The target is a winged helix-turn-helix domain from Haloferacales.

Target sequence: MYNPTNRSLGPLSGDAYEILLTAIEPSEGIAPEKALGNLREEGFSDGDAEFAIERLLLRGYLYEVDGELFITERAGSSSE

Starting antibody Fv (VH and VL, each numbered sequentially from its first residue): VH: QVQLQESGPGLVKPSETLSLTCTVSGGSSSFSDVRWGWIRQPPGKGLEWIGSITEDGITFYNPSLKSRVTISVDTSKNQFSLKMNSMTAADTAVYYCARDDLLVTFSLGLKAINALDYWGQGTLVTVSS VL: QSALTQPPSVSGAPGQRVAISCTGSSANIGSRSSVHWYQQLPRTAPKLLIYGSSNRPSGVPDRFSGSQSGTSASLVITGLQPEDEADYFCQSYAGGPFYRVFGTGTKVTVL

Computed backbone of the complex, before any changes:
Amino acid sequence: MYNPTNRSLGPLSGDAYEILLTAIEPSEGIAPEKALGNLREEGFSDGDAEFAIERLLLRGYLYEVDGELFITERAGSSSE
Amino acid sequence: QVQLQESGPGLVKPSETLSLTCTVSGGSSSFSDVRWGWIRQPPGKGLEWIGSITEDGITFYNPSLKSRVTISVDTSKNQFSLKMNSMTAADTAVYYCARDDLLVTFSLGLKAINALDYWGQGTLVTVSS
Amino acid sequence: QSALTQPPSVSGAPGQRVAISCTGSSANIGSRSSVHWYQQLPRTAPKLLIYGSSNRPSGVPDRFSGSQSGTSASLVITGLQPEDEADYFCQSYAGGPFYRVFGTGTKVTVL
Repeated sequence: MYNPTNRSLGPLSGDAYEILLTAIEPSEGIAPEKALGNLREEGFSDGDAEFAIERLLLRGYLYEVDGELFITERAGSSSE
Repeated sequence: QVQLQESGPGLVKPSETLSLTCTVSGGSSSFSDVRWGWIRQPPGKGLEWIGSITEDGITFYNPSLKSRVTISVDTSKNQFSLKMNSMTAADTAVYYCARDDLLVTFSLGLKAINALDYWGQGTLVTVSS
Repeated sequence: QSALTQPPSVSGAPGQRVAISCTGSSANIGSRSSVHWYQQLPRTAPKLLIYGSSNRPSGVPDRFSGSQSGTSASLVITGLQPEDEADYFCQSYAGGPFYRVFGTGTKVTVL
């Protein structure tokens, strides 16, 4: 069965999402520079890390409030 | 280019649920990598954003409407849909679907710089006994 | 829900300049929020006129221009023409870049 979520994100953004899920506490924000740092520690180039975060924001897996990034809650979707 | 078309009933009774579908077509359009939105306009009045959805089914709703609204997507049919519960006369409006070509980049401080760039023609929904 | 404030109407003779203000707060029109403008001709759907505060999509005449300063934005029409008679709406964001809010709308009348 085709999994649209894995396919839609692609491997780069999918890997970034998994990394950020472990780095960001539920309901807590993270500064974008720290999120980039987490991805760089896992081997992302600066360009790839920025692209991945931008795509996660576009697709709604992340959202931004007051300069901080948050993981979108699965049960509620990002309706705030 | 990209074309959007709303479909659904033009008349809804009070307290019932509105159900609309937007069909997306066009040779160069992609259903992926953009968002899809619903906007309404009461006759002679302004525009109100209802909500948006991504191809992954993640939704963003106007907080004042969130309790009554469900937006869904069917990428295999190039369609997305709106359901709005508990309709009242105040919900009488032209309902538009639109492509939400949001762009957010680090180089611009995560600033949103694109807009609702393609709109359907709209469909009037009247709520009346 | 809060809306962005626009004058209800402006008017001008053909060839004149009109300006439409769009006023918000730091919560929606600020350094991190763009303002977009839509033109709605009578009995038609809105059409994107200006995006990212000052950019014109292909096909929009250069007599339309947009700008943003602080919590305010402005749409300027120079060389006003009869076909510019329409409603104009600004749009920005609330609570982040993903929650759209429209202005109250401005009717432009060509005298």

Every structure and binding effect described here is a computed prediction, not a measurement.

The first variant carries VH Lys111→Arg and ranks level with the starting design. Neither side chain makes steady contact with the target from this position in CDR-H3, and the positive charge is preserved. Elsewhere, VH Phe60 gains packing against target Thr72 and VH Leu110 against target Leu69, without apparent benefit. The starting sequence remains the working design.

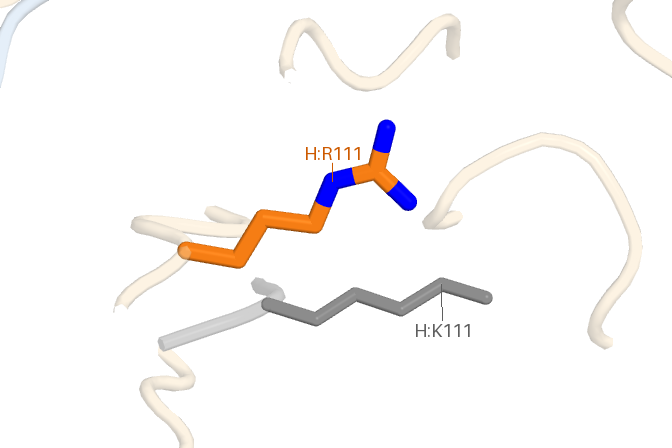
VH Lys111→Arg, with the old side chain in gray and the new one in orange; target residues, blue in these close-ups, are too distant to appear here. The close-ups each come from a single predicted structure, whose polar contacts are dashed; the description keeps to bonds found in a majority of the models.

Combining VH Arg35→Tyr, Phe60→Tyr and Phe106→Val gives a poorer predicted binder. In the working design, VH Arg35 in CDR-H1 hydrogen-bonds to the backbone of target Leu57 and Leu58, while VH Phe60 in CDR-H2 lies against target Gly60 and Ser78. VH Phe106 in CDR-H3 covers target Pro32, Leu36, Glu50, Ile53 and Glu54, and its backbone hydrogen-bonds to Glu54. Valine may be too small to fill this broad patch, but the variant cannot be placed reliably on the target, and no single substitution can be blamed.

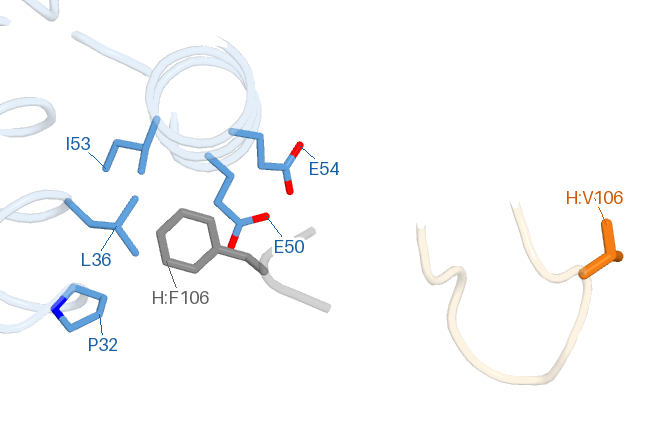
VH Phe106→Val, overlaid on the working design's pose, with target Pro32, Leu36, Glu50, Ile53 and Glu54.

With VH Arg35→Val, VH Phe60→Tyr and VL Pro97→Met, the next variant scores below the working design. Valine cannot reproduce the hydrogen bonds of the arginine side chain, and tyrosine adds a hydroxyl to the ring beside target Gly60. VL Pro97 only grazes target Glu64, though it may help hold CDR-L3 in shape. The modelled complex is too uncertain to separate these possibilities.

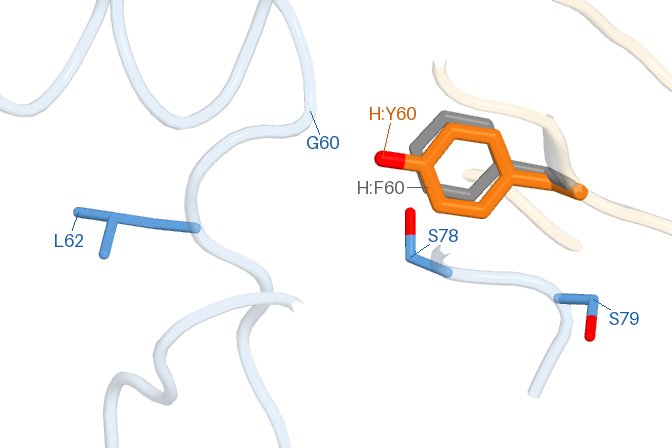
VH Phe60→Tyr, overlaid on the working design's pose, with target Gly60, Leu62, Ser78 and Ser79.

VL Gly95→Asn leaves the ranking essentially unchanged. The glycine, in CDR-L3, brushes target Glu64 and Val65, and the asparagine brushes only Val65. VH Leu110 again picks up target Leu69. The edge of the interface seems to have room for a small polar side chain here, but the substitution is not kept.

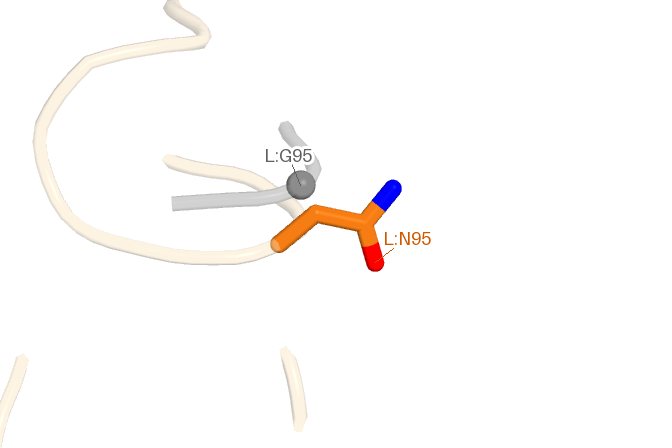
VL Gly95→Asn, with no target residue near enough to be drawn.

A variant bearing VH Ile58→Val, VH Phe106→Tyr and VL Gly96→His ranks lower. VH Ile58 in CDR-H2 rests on target Gly60 and Tyr61, and valine offers less surface for that packing. Tyrosine brings a hydroxyl to the partly nonpolar patch around target Leu36 and Ile53, while histidine adds bulk where VL Gly96 only just reaches target Glu64. Any of these could contribute, and no dependable pose emerges to tell them apart.

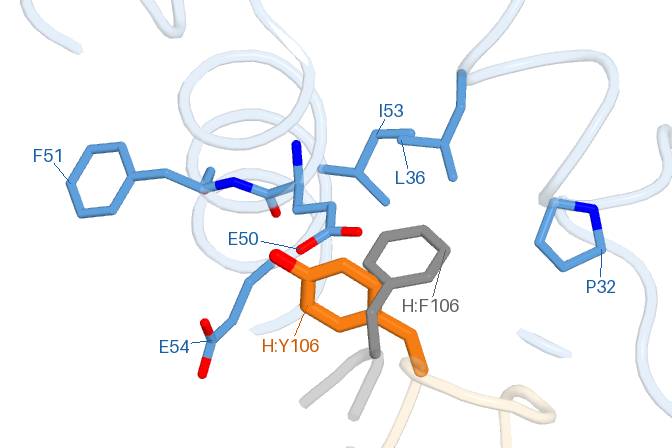
VH Phe106→Tyr with target Pro32, Leu36, Glu50, Phe51, Ile53 and Glu54.

On its own, VH Leu110→Asn makes a poorer predicted binder. The leucine, in CDR-H3, packs against target Pro32, whereas the asparagine variant has no well-defined placement on the target. A polar amide is a poor partner for the hydrocarbon ring of proline, which suggests that this position needs a nonpolar side chain.

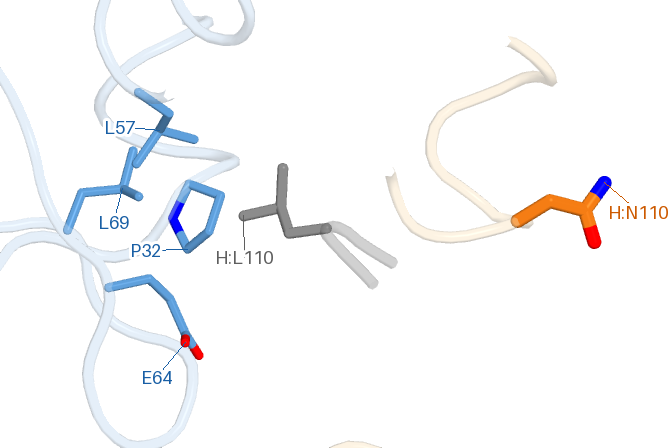
VH Leu110→Asn, overlaid on the working design's pose, with target Pro32, Leu57, Glu64 and Leu69.

VL Phe98→Asn scores about the same as the working design. The phenylalanine in CDR-L3 packs against target Leu57 and Tyr63, while the asparagine makes only glancing contact with Tyr63 and Glu64. This aromatic packing appears dispensable, a reminder that a visible contact need not contribute much. The working design is unchanged.

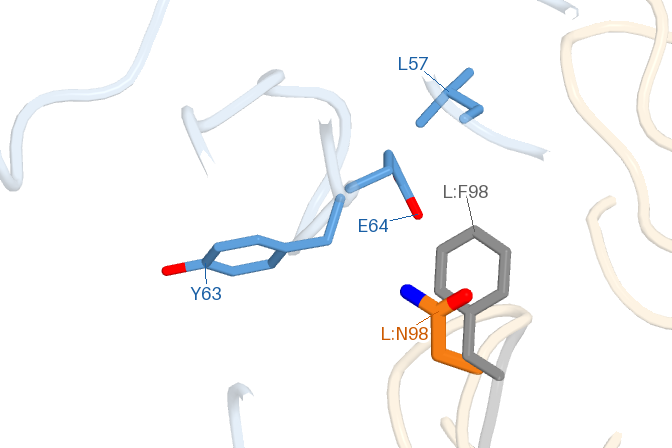
VL Phe98→Asn with target Leu57, Tyr63 and Glu64.

Together, VH Asp33→Pro, Thr54→Ser and Phe60→Gln rank lower. Proline removes the charge with which VH Asp33, in CDR-H1, forms a salt bridge to target Arg55. VH Thr54 in CDR-H2 packs on target Arg59 and hydrogen-bonds to its backbone; serine keeps the hydroxyl but lacks the methyl group. Glutamine replaces the flat ring lying over target Gly60. The variant's pose is uncertain, so the cost of each change is unresolved.

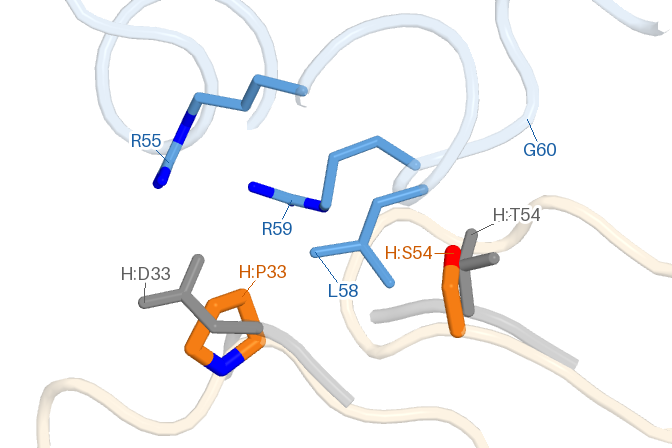
VH Asp33→Pro and Thr54→Ser, overlaid on the working design's pose, with target Arg55, Leu58, Arg59 and Gly60.

The combination of VH Arg35→Thr, VH Thr59→Gln and VL Arg32→Tyr scores below the working design. Threonine is probably too short to reach the target backbone as VH Arg35 does, and tyrosine cannot keep the salt bridge between VL Arg32, in CDR-L1, and target Glu64. VH Thr59 has only marginal contact with target Ser77 and Ser78. With no trustworthy pose for the variant, these explanations remain tentative.

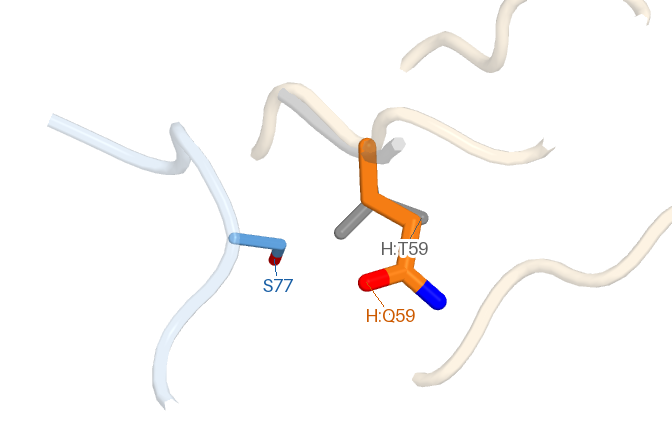
VH Thr59→Gln, overlaid on the working design's pose, with target Ser77.

VL Arg100→Gln ranks far higher and becomes the working design. Neither residue at this CDR-L3 position touches the target steadily, so direct contacts do not explain the gain. The pose shifts, however: VH Leu102 now packs on target Glu54 and Leu58, and VH Phe60 reaches target Thr72. VH Arg35 gives up its hydrogen bond to target Leu58, and VL Arg32 loses its salt bridge to target Glu64. Removing a long, charged side chain may let the loops settle more favorably against the target helix that carries Glu54 and Leu58.

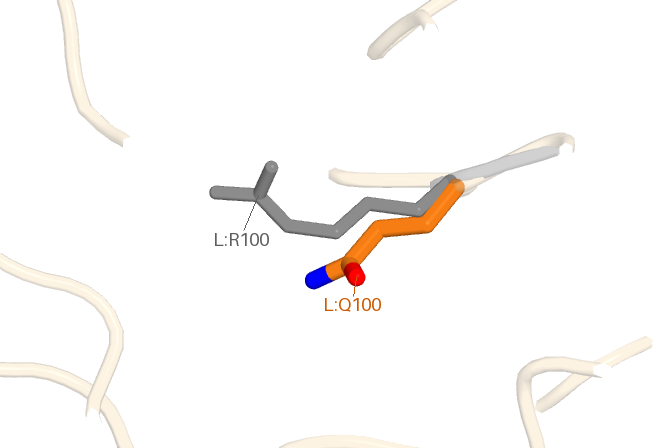
VL Arg100→Gln, with the earlier binder overlaid on the new pose and no target residue near enough to be drawn.

Added to this new working design, VH Phe106→Trp yields a much poorer predicted binder. Tryptophan keeps the packing on target Pro32, Glu50, Ile53, Glu54 and Leu57 and adds Leu36, but the backbone hydrogen bond to Glu54 disappears. VH Leu110 also loses target Pro32, Glu33 and Leu36, which VH Leu108 takes over. In these surroundings, the larger ring seems to fit only by rearranging CDR-H3.

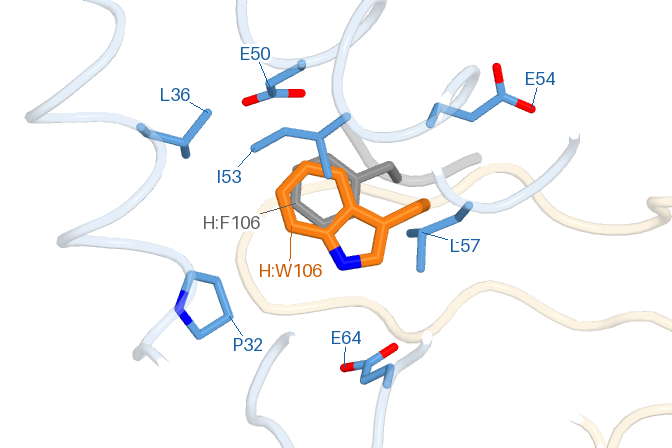
VH Phe106→Trp with target Pro32, Leu36, Glu50, Ile53, Glu54, Leu57 and Glu64.

When VH Arg35→Tyr, VH Asp101→Gln, VH Phe106→Trp and VL Phe98→Asn are made together, the variant scores above the working design and replaces it. VH Tyr35 preserves the hydrogen bond to the backbone of target Leu57. Position 101 in CDR-H3 has no steady target contact before or after, and VL Asn98 gives up the phenylalanine's packing on target Gly60 and Tyr63.

The pose shifts again. VH Trp106 packs on target Leu36, Glu50, Ile53 and Glu54 and hydrogen-bonds to Glu54, leaving Pro32 and Leu57. VH Leu102 and Leu110 move onto target Leu57, the latter losing Glu33 and Leu36 but keeping Pro32, and VH Val104 replaces Leu102 against target Glu54. No one substitution can take the credit, but the contrast with tryptophan alone suggests that the ring's fit depends on the surrounding loops.

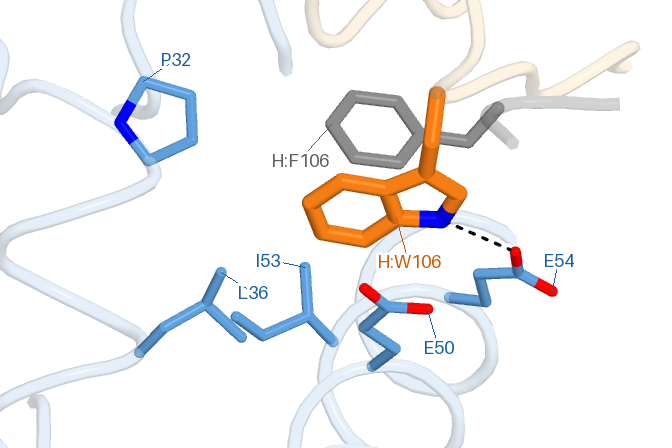
VH Phe106→Trp, with the earlier binder overlaid on the new pose, beside target Pro32, Leu36, Glu50, Ile53 and Glu54.

VH Ala115→Tyr, VL Pro57→Ala and VL Gly95→Asn produce a better predicted binder, and all are carried forward. Neither VH position 115 in CDR-H3 nor VL position 57 in CDR-L2 contacts the target steadily, before or after. VL Asn95 lightly touches target Tyr63 as well as the Val65 that glycine reached. These contacts do little to explain the gain, which may arise from changes within the antibody.

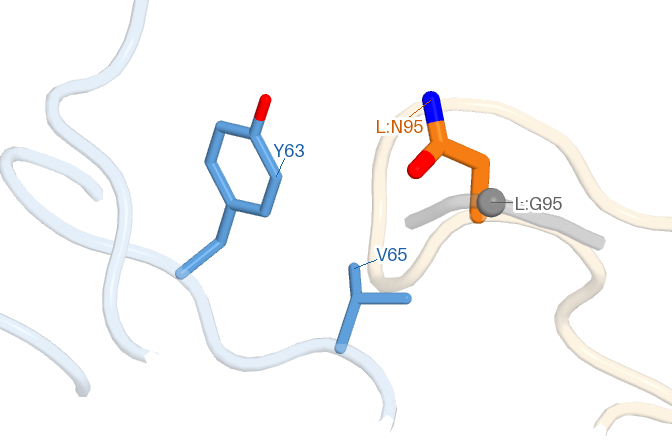
VL Gly95→Asn with target Tyr63 and Val65.

A variant with VH Glu55→Arg, Leu102→Val, Leu110→Ile and Ala112→Asn ranks lower than the working design. VH Glu55 in CDR-H2 forms a salt bridge with target Arg59; arginine still packs there but sets like charges side by side. VH Val102 keeps target Leu58 and loses Leu57. VH Ile110 retains the packing on target Pro32, Leu57 and Leu69, and VH Asn112 retains the backbone hydrogen bond to target Glu64. New packing of VH Tyr35 on target Gly60 and a restored salt bridge from VL Arg32 to Glu64 do not compensate. Charge repulsion and the shorter side chain at 102 are the likeliest causes, though neither is isolated.

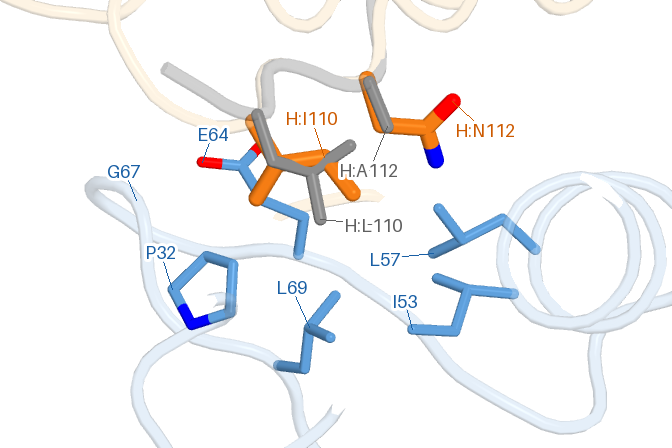
VH Leu110→Ile and Ala112→Asn with target Pro32, Ile53, Leu57, Glu64, Gly67 and Leu69.

VH Tyr35→Phe ranks on a par with the working design and is not adopted. Without the hydroxyl, the hydrogen bond to the backbone of target Leu57 is gone, and the ring only skims Leu57, Leu58 and Gly60. That bond therefore appears to add little here.

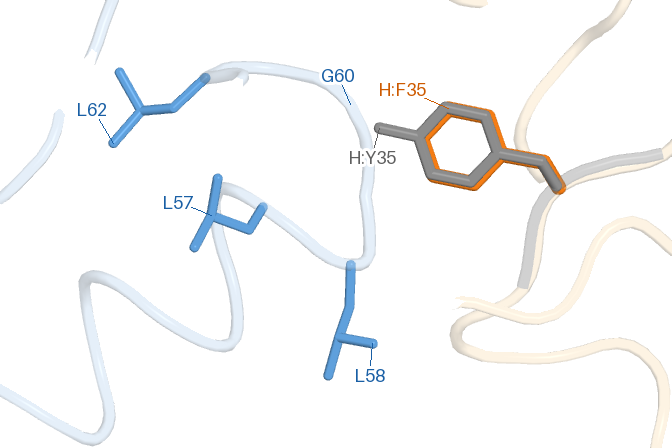
VH Tyr35→Phe with target Leu57, Leu58, Gly60 and Leu62.

The best design overall carries VH Arg35→Tyr, Asp101→Gln, Phe106→Trp and Ala115→Tyr, together with VL Pro57→Ala, Gly95→Asn, Phe98→Asn and Arg100→Gln. It ranks far higher than the starting design, and its interface is predicted with confidence.

Final sequence: VH: QVQLQESGPGLVKPSETLSLTCTVSGGSSSFSDVYWGWIRQPPGKGLEWIGSITEDGITFYNPSLKSRVTISVDTSKNQFSLKMNSMTAADTAVYYCARDQLLVTWSLGLKAINYLDYWGQGTLVTVSS VL: QSALTQPPSVSGAPGQRVAISCTGSSANIGSRSSVHWYQQLPRTAPKLLIYGSSNRASGVPDRFSGSQSGTSASLVITGLQPEDEADYFCQSYANGPNYQVFGTGTKVTVL

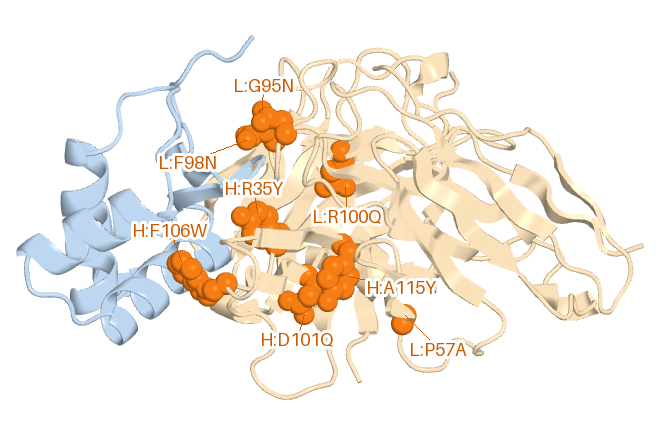
The final complex, with the target in pale blue, the binder in pale orange and side chains that differ from the start as orange spheres.

Against this target, the predictions favor a VH-dominated interface with both nonpolar and acidic parts. In CDR-H3, VH Leu102, Val104 and Leu110 gather around target Leu57, with Leu110 also covering Pro32 and Leu69. An aromatic ring at VH 106 lies over target Leu36, Glu50 and Ile53, although tryptophan is favored only alongside other changes. The acidic VH Asp33, Glu55 and Asp56 pair with target Arg59, and Asp33 also with Arg55. Nearby, VH Thr54 hydrogen-bonds to the target backbone, while VH Ile58 and Phe60 pack over target Gly60. VH 35 accepts either tyrosine or phenylalanine.

The VL contacts appear more forgiving, with asparagine tolerated at 95 and 98, but glutamine is strongly preferred to arginine at VL 100 despite making no steady contact. The predictions argue against a polar side chain at VH 110 and against enlarging VH 106 in isolation. Less certainly, they also disfavor a positive charge facing target Arg59 and smaller side chains at VH 102 and 106.